# Mutating a minibinder against a Knr4/Smi1-like domain

The starting design is a helical minibinder of 69 residues, set against a Knr4/Smi1-like domain-containing protein from Dactylosporangium. All structures and binding effects described here are computed, and none is measured.

Target sequence: MEQDSVIYHVAEDLSRGKPRGNTRLPGSGPARSRRIDDRNRRYSDPVDPAAFDALAEPFLRKAAEWAAREGFTTIDRYTCTPEVIARVEAQMGVTFPEQYKAFMTRYGGGMFGYLELFRPVDPDAPETDLDIRSENDLEFPDRDFIAVAPVGTGDYWGFPVTDGRCHEQIWFHFHDGYERKLVAADFLEFVAEHGLKSSSDRALELRNQ

Starting design: MAKKFLEKLDKMPRSKFLKELKDAVIDKIENGEDLGGLSKKELEYILNIDDDDDEFEELFLRKVVRRVL

Folding the sequences together gives this model.
Amino acid sequence: MEQDSVIYHVAEDLSRGKPRGNTRLPGSGPARSRRIDDRNRRYSDPVDPAAFDALAEPFLRKAAEWAAREGFTTIDRYTCTPEVIARVEAQMGVTFPEQYKAFMTRYGGGMFGYLELFRPVDPDAPETDLDIRSENDLEFPDRDFIAVAPVGTGDYWGFPVTDGRCHEQIWFHFHDGYERKLVAADFLEFVAEHGLKSSSDRALELRNQ
Amino acid sequence: MAKKFLEKLDKMPRSKFLKELKDAVIDKIENGEDLGGLSKKELEYILNIDDDDDEFEELFLRKVVRRVL
């Protein structure tokens, strides 16, 4: 019998610092393994891509079963190469987080669970929907925020930017005010919680395993 | 329009939501409007959908709302 916690069987223990690890570069080095105060600091370390892969596997399997049965898909797989990503970064004048780049190479943008994700598109390709550059040229032209997904209410989820570098954290940007609210410590946590609807307790396990 | 339908998806009885969705899709077909790249199989699924409660059906309905409405 499949358990509600299939995730627990495949997730690795990735001890991490506080969620408000905030301005610290994610996965930037051994410092995260040396933090004295990371007890009860559920979001300090980045989600391990391999743990995320294991979390996503049951969802992708069910999506494939649906597609085989119904003859059409409920998800997109708009992947791109690291070369395309680098060209988009250069064109936009920003550096994306490593988790975002890994995701776009392996899973791709578009519909992914309950999320609709913008994606890097080859600058030489014809204009296409969900192009992260085009969407941000329109909505956030100053490059102080890089939106990665529309909420559906006119609001956006995205990365704050400092000196051309996207932060690891995902924030909710309110369209009718100058407010932003922290949503997730990193991109893979964001996708797990908002795209795949995994529980916050499961996200903690991905980080502590 | 997508924003309005997305808000309705979680707030109204599913059978009523499906009826409004079908009516909106039919209206676009009758007016010759863009259907957001939906395939024939996808349109047939929408127009023949019963009030079943399936997680992947809900994900597909969200795709339809975002792409068509």
């Amino acid at each position: 019998m499949e358990q509600d916690s299939v995730i627990y069987h495949v997730a690795e223990d990735l001890s991490r610092g506080k969620p408000r690890g905030n301005t610290r570069l994610p996965g930037s080095g051994p410092a995260r393994s040396r933090r004295i105060d990371d007890r009860n600091r559920r979001y300090s370390d980045p989600v391990d891509p391999a743990a995320f892969d294991a979390l996503a596997e049951p969802f992708l399997r069910k999506a494939a079963e649906w597609a085989a049965r119904e003859g059409f898909t409920t998800i997109d797989r708009y992947t791109c190469t690291p070369e395309v990503i680098a060209r988009v970064e250069a064109q936009m004048g920003v550096t994306f987080p490593e988790q975002y780049k890994a995701f776009m190479t392996r899973y791709g943008g578009g519909m992914f669970g309950y999320l609709e994700l913008f994606r890097p598109v080859d600058p030489d390709a014809p204009e296409t929907d969900l192009d992260i550059r085009s969407e941000n040229d329109l909505e956030f032209p100053d490059r102080d925020f890089i939106a990665v997904a529309p909420v559906g209410t006119g609001d956006y989820w995205g990365f704050p930017v400092t000196d051309g570098r996207c932060h690891e954290q995902i924030w909710f940007h309110f369209h009718d005010g100058y407010e932003r609210k922290l949503v997730a410590a990193d991109f893979l946590e964001f996708v797990a919680e908002h795209g795949l609807k995994s529980s916050s307790d499961r996200a903690l396990e991905l980080r502590n395993q | 329009m997508a924003k309005k339908f997305l808000e309705k998806l979680d707030k109204m009885p599913r059978s009523k939501f499906l009826k409004e969705l079908k009516d909106a899709v039919i209206d676009k077909i009758e007016n010759g409007e863009d259907l957001g790249g939906l395939s024939k199989k996808e349109l047939e699924y929408i127009l023949n959908i019963d009030d079943d409660d399936d997680e992947f059906e809900e994900l597909f309905l969200r795709k339809v709302v975002r792409r068509v409405l």

The binder rests mainly on its fourth helix, which runs from the target's Phe59 and Trp66 past Tyr114 to Met111 and Glu116. Its third helix lies against the target's Gly71 and Phe72, and its first reaches Thr153. Each step mutates the parent, the best design up to that point.

## E58L/R62F/R66M

What happens when three charged residues on the fourth helix turn hydrophobic? The binder's Glu58 and Arg62 lie against the target's Tyr114, and Arg66 against Met111 and Glu116.

Predicted affinity rises sharply, and this variant becomes the parent. In a shifted pose, Leu58 stays on Tyr114, Phe62 reaches the target's Ile7, Met111, Tyr114 and Leu115, and Met66 meets Glu116 and Gly152. The binder's Arg67 adds a salt bridge to Asp129. Covering a largely nonpolar patch with uncharged side chains probably helps, though the credit belongs to the mutations as a group.

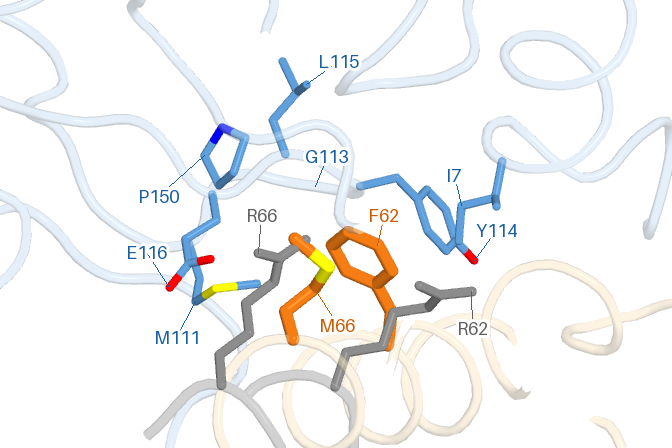
R62F and R66M near the target's Met111, Tyr114, Leu115 and Glu116, with old side chains gray, new ones orange and target residues blue. Here and below, any dashes link polar atoms that lie close in one sampled model; the discussion ignores those that don't recur across predictions.

## A2K/E57Q

How do a longer side chain near the N-terminus and one less acid fare? The binder's Ala2 only grazes the target's Gly152, while Glu57 rests on Trp66.

The pair comes out ahead in the prediction and is carried forward as the new parent. Lys2 settles against Gly152, and Gln57 stays on Trp66. Lysine's reach may fill a gap, or a neutral amide may suit the tryptophan ring better than a carboxylate.

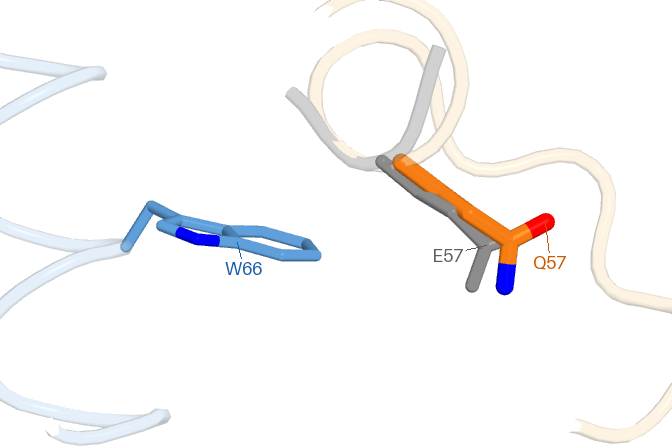
E57Q beside the target's Trp66.

## D10N/L58S/R67K

What follows from trimming positions 58 and 67 while neutralizing a loop residue? The binder's Asp10 brushes the target's His9, Leu58 sits on Tyr114, and Arg67 touches Met111 while pairing with Glu116 and Asp129.

These mutations are predicted to be tolerated, with no clear gain, so the parent stays. Asn10 has no lasting contact and Ser58 hardly reaches Tyr114, but Lys67 keeps the arginine's partners. This suggests that leucine is dispensable at 58 and that either basic residue serves at 67.

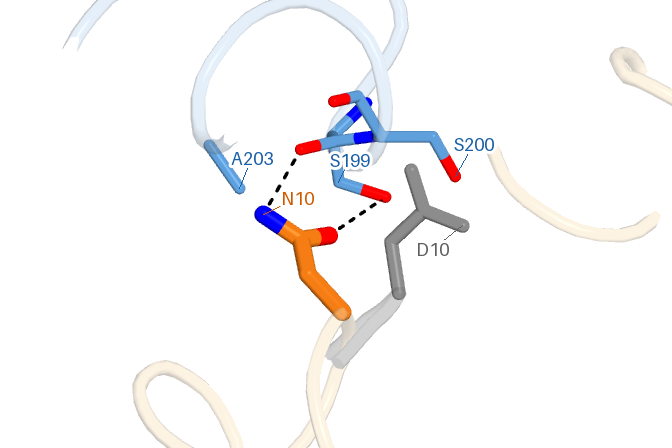
D10N with the target's Ser199, Ser200 and Ala203.

## K2N/R67Q

What if two basic residues become neutral amides? The binder's Lys2 lies on the target's Gly152, and Arg67 forms salt bridges with Glu116 and Asp129.

The predicted effect is negative. Asn2 barely reaches Gly152, and Gln67 keeps Met111 but loses the salt bridges. Since lysine is tolerated at 67, the missing charge is a likely cause, though the shorter residue at 2 may contribute.

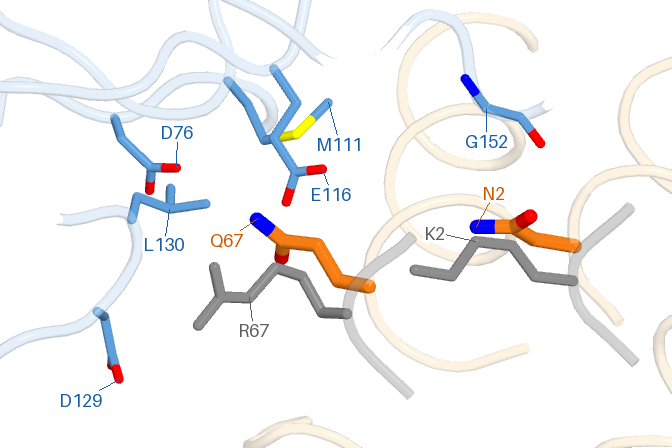
K2N and R67Q with the target's Gly152, Met111, Glu116 and Asp129.

## D10V/E42D/F60H

How does the design respond to changes around the target's Phe72? The binder's Glu42 and Phe60 both lean on that ring, while Asp10 skims His9.

Predicted affinity falls steeply. The variant has no reliable pose, so its contacts cannot be read. A shorter acid and a more polar ring might both cover Phe72 less well, but the valine cannot be ruled out.

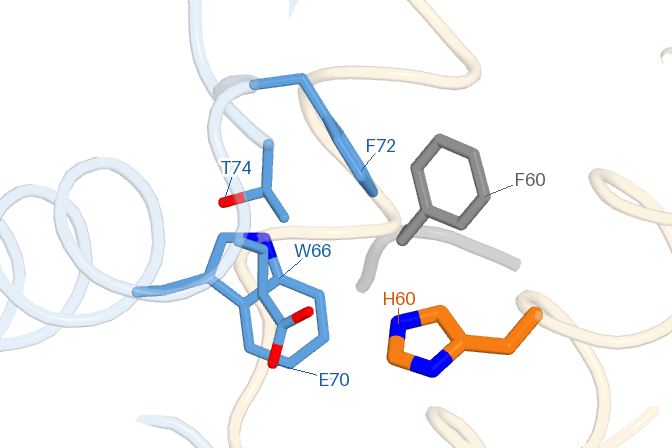
F60H with the target's Trp66, Glu70, Phe72 and Thr74.

## K41P/F56Y/L59D

What comes of a proline in the third helix and more polarity in the fourth? The binder's Lys41 touches the target's Gly71. Its Phe56 nestles among the target's Phe59, Lys62, Ala63 and Trp66, and its Leu59 meets the target's Phe59, Gly113 and Tyr114.

The set is predicted to be severely damaging, and no dependable pose emerges. Burying aspartate among aromatic rings is probably costly, and the added hydroxyl or a proline-strained helix could compound the problem.

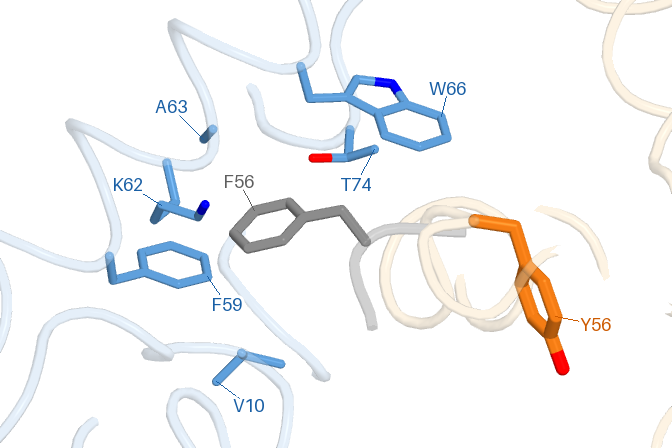
F56Y with the target's Phe59, Lys62, Ala63 and Trp66.

## E55I/F62Y/M66P

What do isoleucine, tyrosine and proline do along the fourth helix? The binder's Glu55 grazes the target's Tyr114, Phe62 covers Met111, Tyr114 and Leu115, and Met66 touches Glu116 and Gly152.

This variant comes out far behind in the prediction. The binder shifts, bringing Ile55 to the target's Leu204. Tyr62 keeps only Tyr114, Pro66 makes no stable contact, and Arg67 loses Met111 and Glu116. Proline lacks the backbone NH that a helix needs, so it plausibly disturbs this end of the interface.

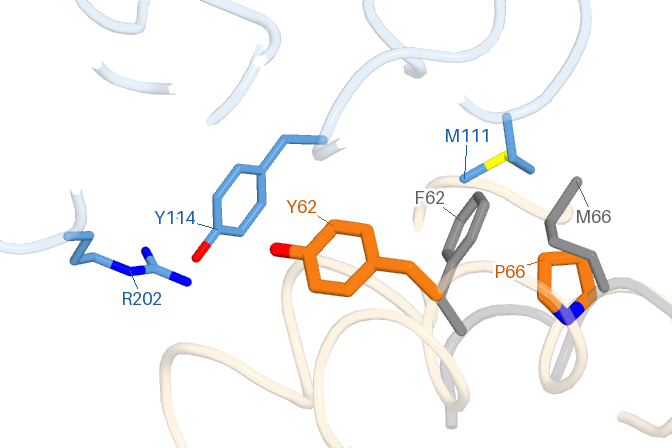
F62Y and M66P with the target's Met111, Tyr114 and Arg202.

## K8V/D10H/M66Y

How does a ring at position 66 fare alongside two mutations near the N-terminus? The binder's Met66 lies on the target's Glu116 and Gly152, Asp10 just reaches His9, and Lys8 has no regular partner.

The predicted effect is strongly negative. Val8 stays clear of the target, His10 meets His9, and Tyr66 touches Met111 and Glu116 and hydrogen-bonds to the Val151 backbone. However, the binder's Phe62 loses Met111 and Leu115, and Arg67 loses Met111. The bulky ring may displace its neighbors.

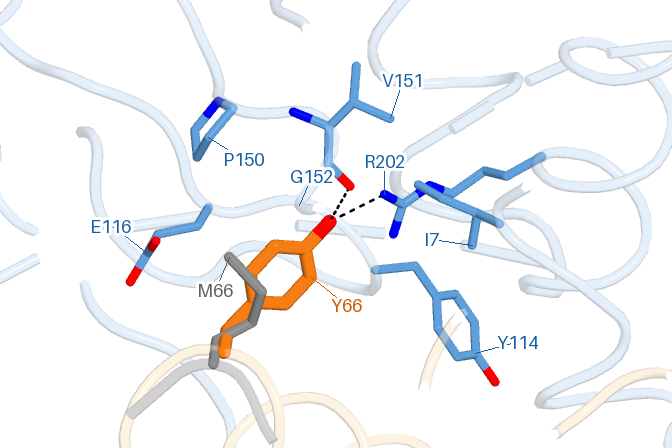
M66Y with the target's Glu116, Pro150, Val151 and Gly152.

## Y45F/F62R

What if arginine returns to position 62 and position 45 sheds its hydroxyl? The binder's Tyr45 rests on the target's Trp66 and Phe72, and Phe62 on Met111, Tyr114 and Leu115.

Predicted affinity falls a long way. Phe45 keeps its partners and adds Glu70. Arg62 touches only Tyr114, hydrogen-bonding to its backbone, and the binder's Arg67 gives up Met111 and Asp129 while gaining Asp76. A long, charged side chain may suit this nonpolar patch poorly, although the lost hydroxyl could also matter.

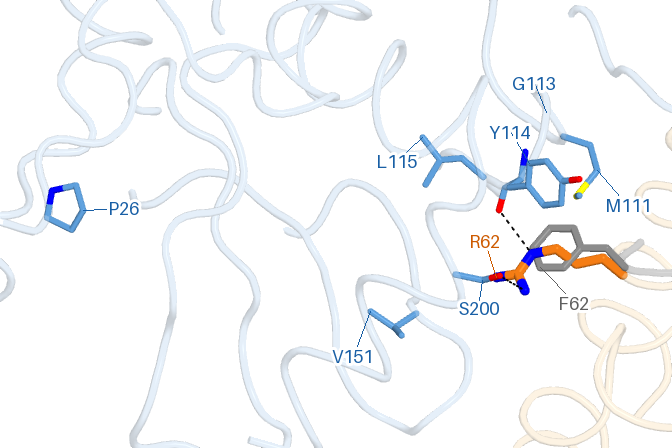
F62R with the target's Met111, Gly113, Tyr114 and Leu115.

## K11E/R67K

What does lysine at 67 do when paired with a charge reversal in a loop? The binder's Arg67 touches the target's Met111, Glu116 and Asp129, while Lys11 has no steady partner.

Predicted affinity is essentially unchanged, and the parent is kept. Glu11 also stays off the target. Lys67 retains Met111 and the Glu116 salt bridge but not Asp129, which suggests that the Asp129 pairing is optional.

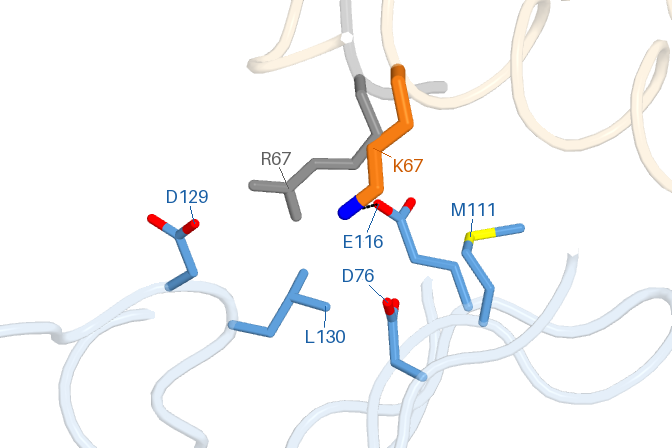
R67K with the target's Met111, Glu116 and Asp129.

## E7A/K8I/E55H

What is the effect of replacing charges at the margins? The binder's Glu7 and Lys8 make no consistent target contact, and Glu55 only brushes the target's Tyr114.

The variant comes out behind in the prediction. Ala7 and Ile8 remain off the interface, while His55 meets the target's Leu206 in a shifted pose. The contacts do not explain the decline.

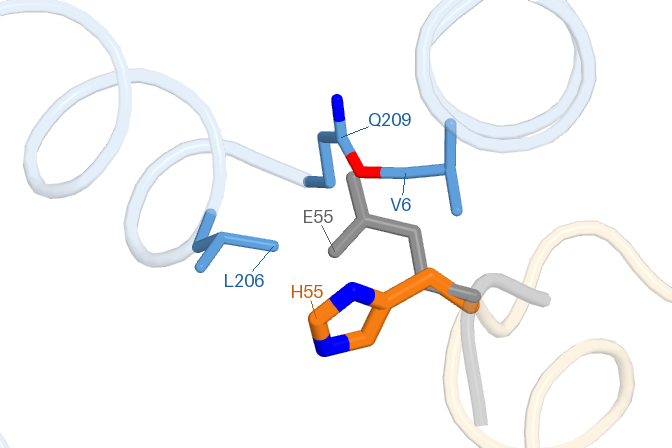
E55H with the target's Val6, Leu206 and Gln209.

## G37V/L58R/M66R

How do arginines at 58 and 66 fare, together with a loop valine? The binder's Leu58 touches the target's Tyr114, Met66 touches Glu116 and Gly152, and Gly37 has no lasting contact.

The combination is predicted to be highly damaging. Arg58 stays on Tyr114, and Arg66 forms a salt bridge with Glu116 and hydrogen bonds to the Pro150 and Val151 backbone, while the binder's Lys2 loses Gly152. Those polar bonds may not repay the cost of stripping water from arginine. Val37, still off the target, might also strain the loop.

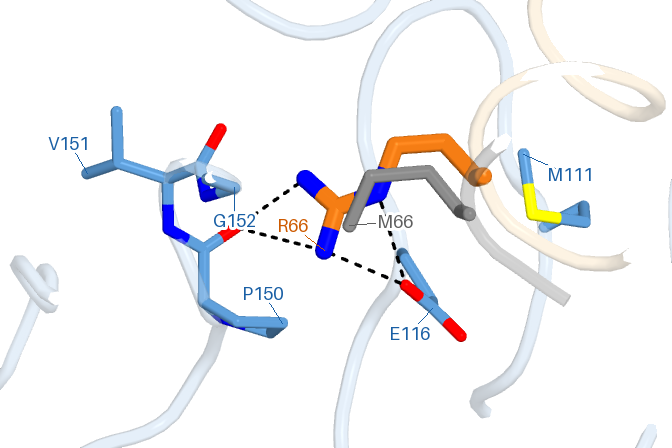
M66R with the target's Met111, Glu116, Pro150 and Val151.

## Y45M/D54T/L58I

What happens when two neighbors of the target's Trp66 change, along with position 58? The binder's Tyr45 lies on Trp66 and Phe72, Asp54 touches Trp66 and pairs with Arg69, and Leu58 meets Tyr114.

The predicted effect is large and negative. Met45 keeps its partners and adds Glu70, and Ile58 stays on Tyr114, but Thr54 loses steady contact. The binder's Lys2 also slips off Gly152, and Phe62 off Leu115. The missing salt bridge and aromatic ring are both plausible causes.

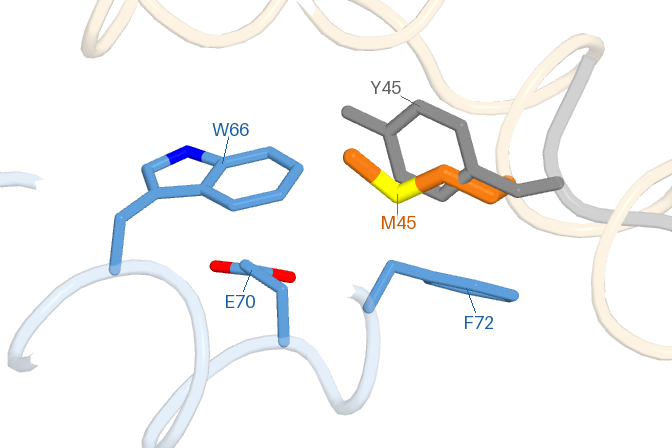
Y45M with the target's Trp66, Glu70 and Phe72.

## K2Y/D54E

What do a ring at position 2 and a longer acid at 54 bring? The binder's Lys2 lies against the target's Gly152, and Asp54 against Trp66 and Arg69.

Predicted affinity falls markedly. Glu54 preserves the aspartate's contacts, but Tyr2 moves to the target's Tyr114 and His194, and the binder's Arg67 trades Asp129 for Asp76. The tyrosine may draw the binder into a less favorable pose, though the extra length at 54 is not tested separately.

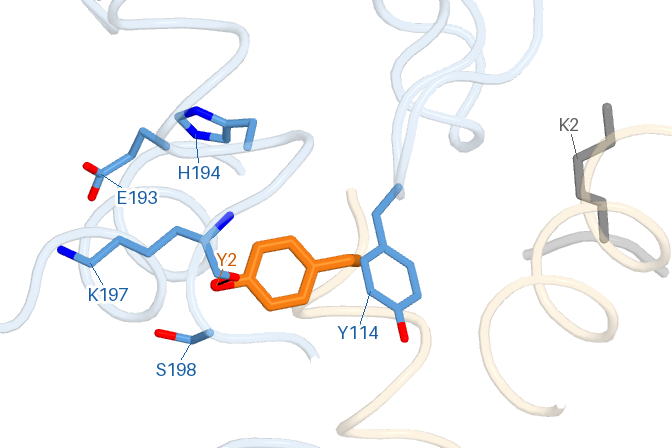
K2Y with the target's Tyr114, His194 and Lys197.

## Q57L/L59V/F62N

How does the fourth helix respond to a leucine and two smaller residues? The binder's Gln57 touches the target's Trp66, Leu59 meets the target's Phe59, Gly113 and Tyr114, and Phe62 covers Met111, Tyr114 and Leu115.

The variant is roughly level in the prediction, so the parent remains. Leu57 and Val59 keep their predecessors' partners. Asn62 touches only Tyr114 and hydrogen-bonds to its backbone, while the binder's Phe60 gains Trp66 and Thr74. A ring at 62 thus seems replaceable by a small neutral residue, perhaps because packing elsewhere compensates.

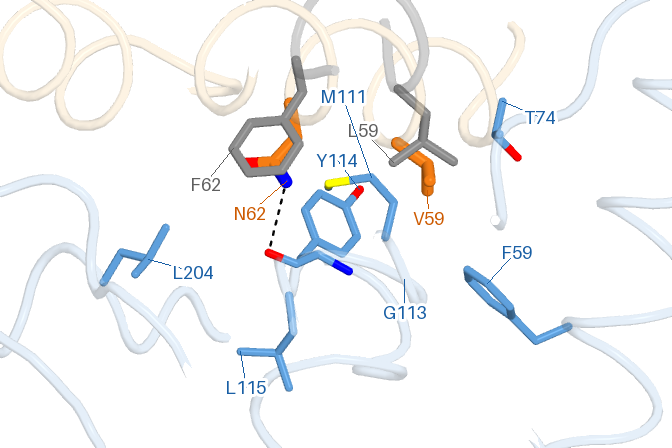
L59V and F62N with the target's Phe59, Met111, Tyr114 and Leu115.

## D10N/L43I

What do two conservative swaps outside the main interface do? The binder's Asp10 skims the target's His9, and Leu43 makes no regular target contact.

They are predicted to be tolerated without benefit, and are not adopted. Neither Asn10 nor Ile43 holds a target contact, which probably explains the indifference.

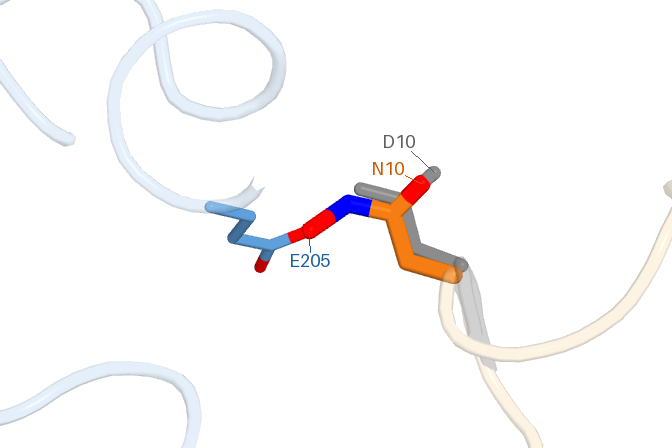
D10N with the target's Glu205.

## The best design and what the target favors

The best design carries A2K/E57Q/E58L/R62F/R66M. It comes out far ahead of the start in the prediction, with a confidently modelled interface.

Final design: MKKKFLEKLDKMPRSKFLKELKDAVIDKIENGEDLGGLSKKELEYILNIDDDDDEFQLLFLFKVVMRVL

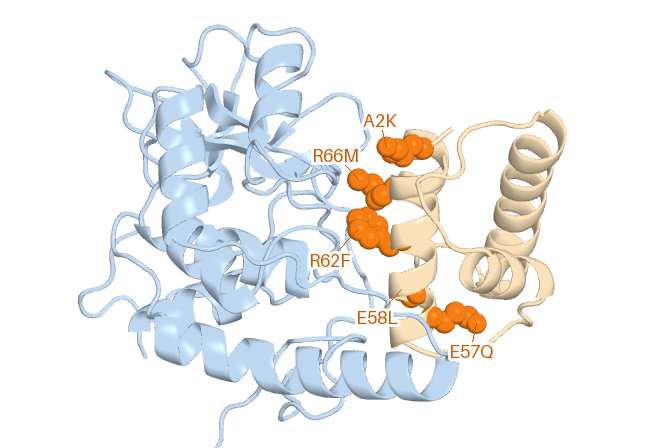
The whole final complex, with the target pale blue, the binder pale orange and the side chains that differ from the start as orange spheres.

The predictions favor a largely nonpolar fourth helix, though every lesson here comes from mutations made in groups. The binder's Phe56 and a hydrophobic residue at 59, leucine or valine, sit against the target's Phe59. The binder's Tyr45 and Phe60 cover the region around the target's Trp66 and Phe72, helped by Glu42. At binder position 62, the predictions favor phenylalanine, with asparagine tolerated in one combination, and at 66 they favor flexible, uncharged methionine. Position 58 accepts leucine or serine, and 57 glutamine or leucine.

Around this core, the predictions favor arginine or lysine at 67 facing the target's Glu116, aspartate at 54 beside Arg69, and lysine at 2 against Gly152. They argue against proline in the contacting helices, charge at 59 or 62, tyrosine at 2, and tyrosine or arginine at 66, even where those residues add new contacts.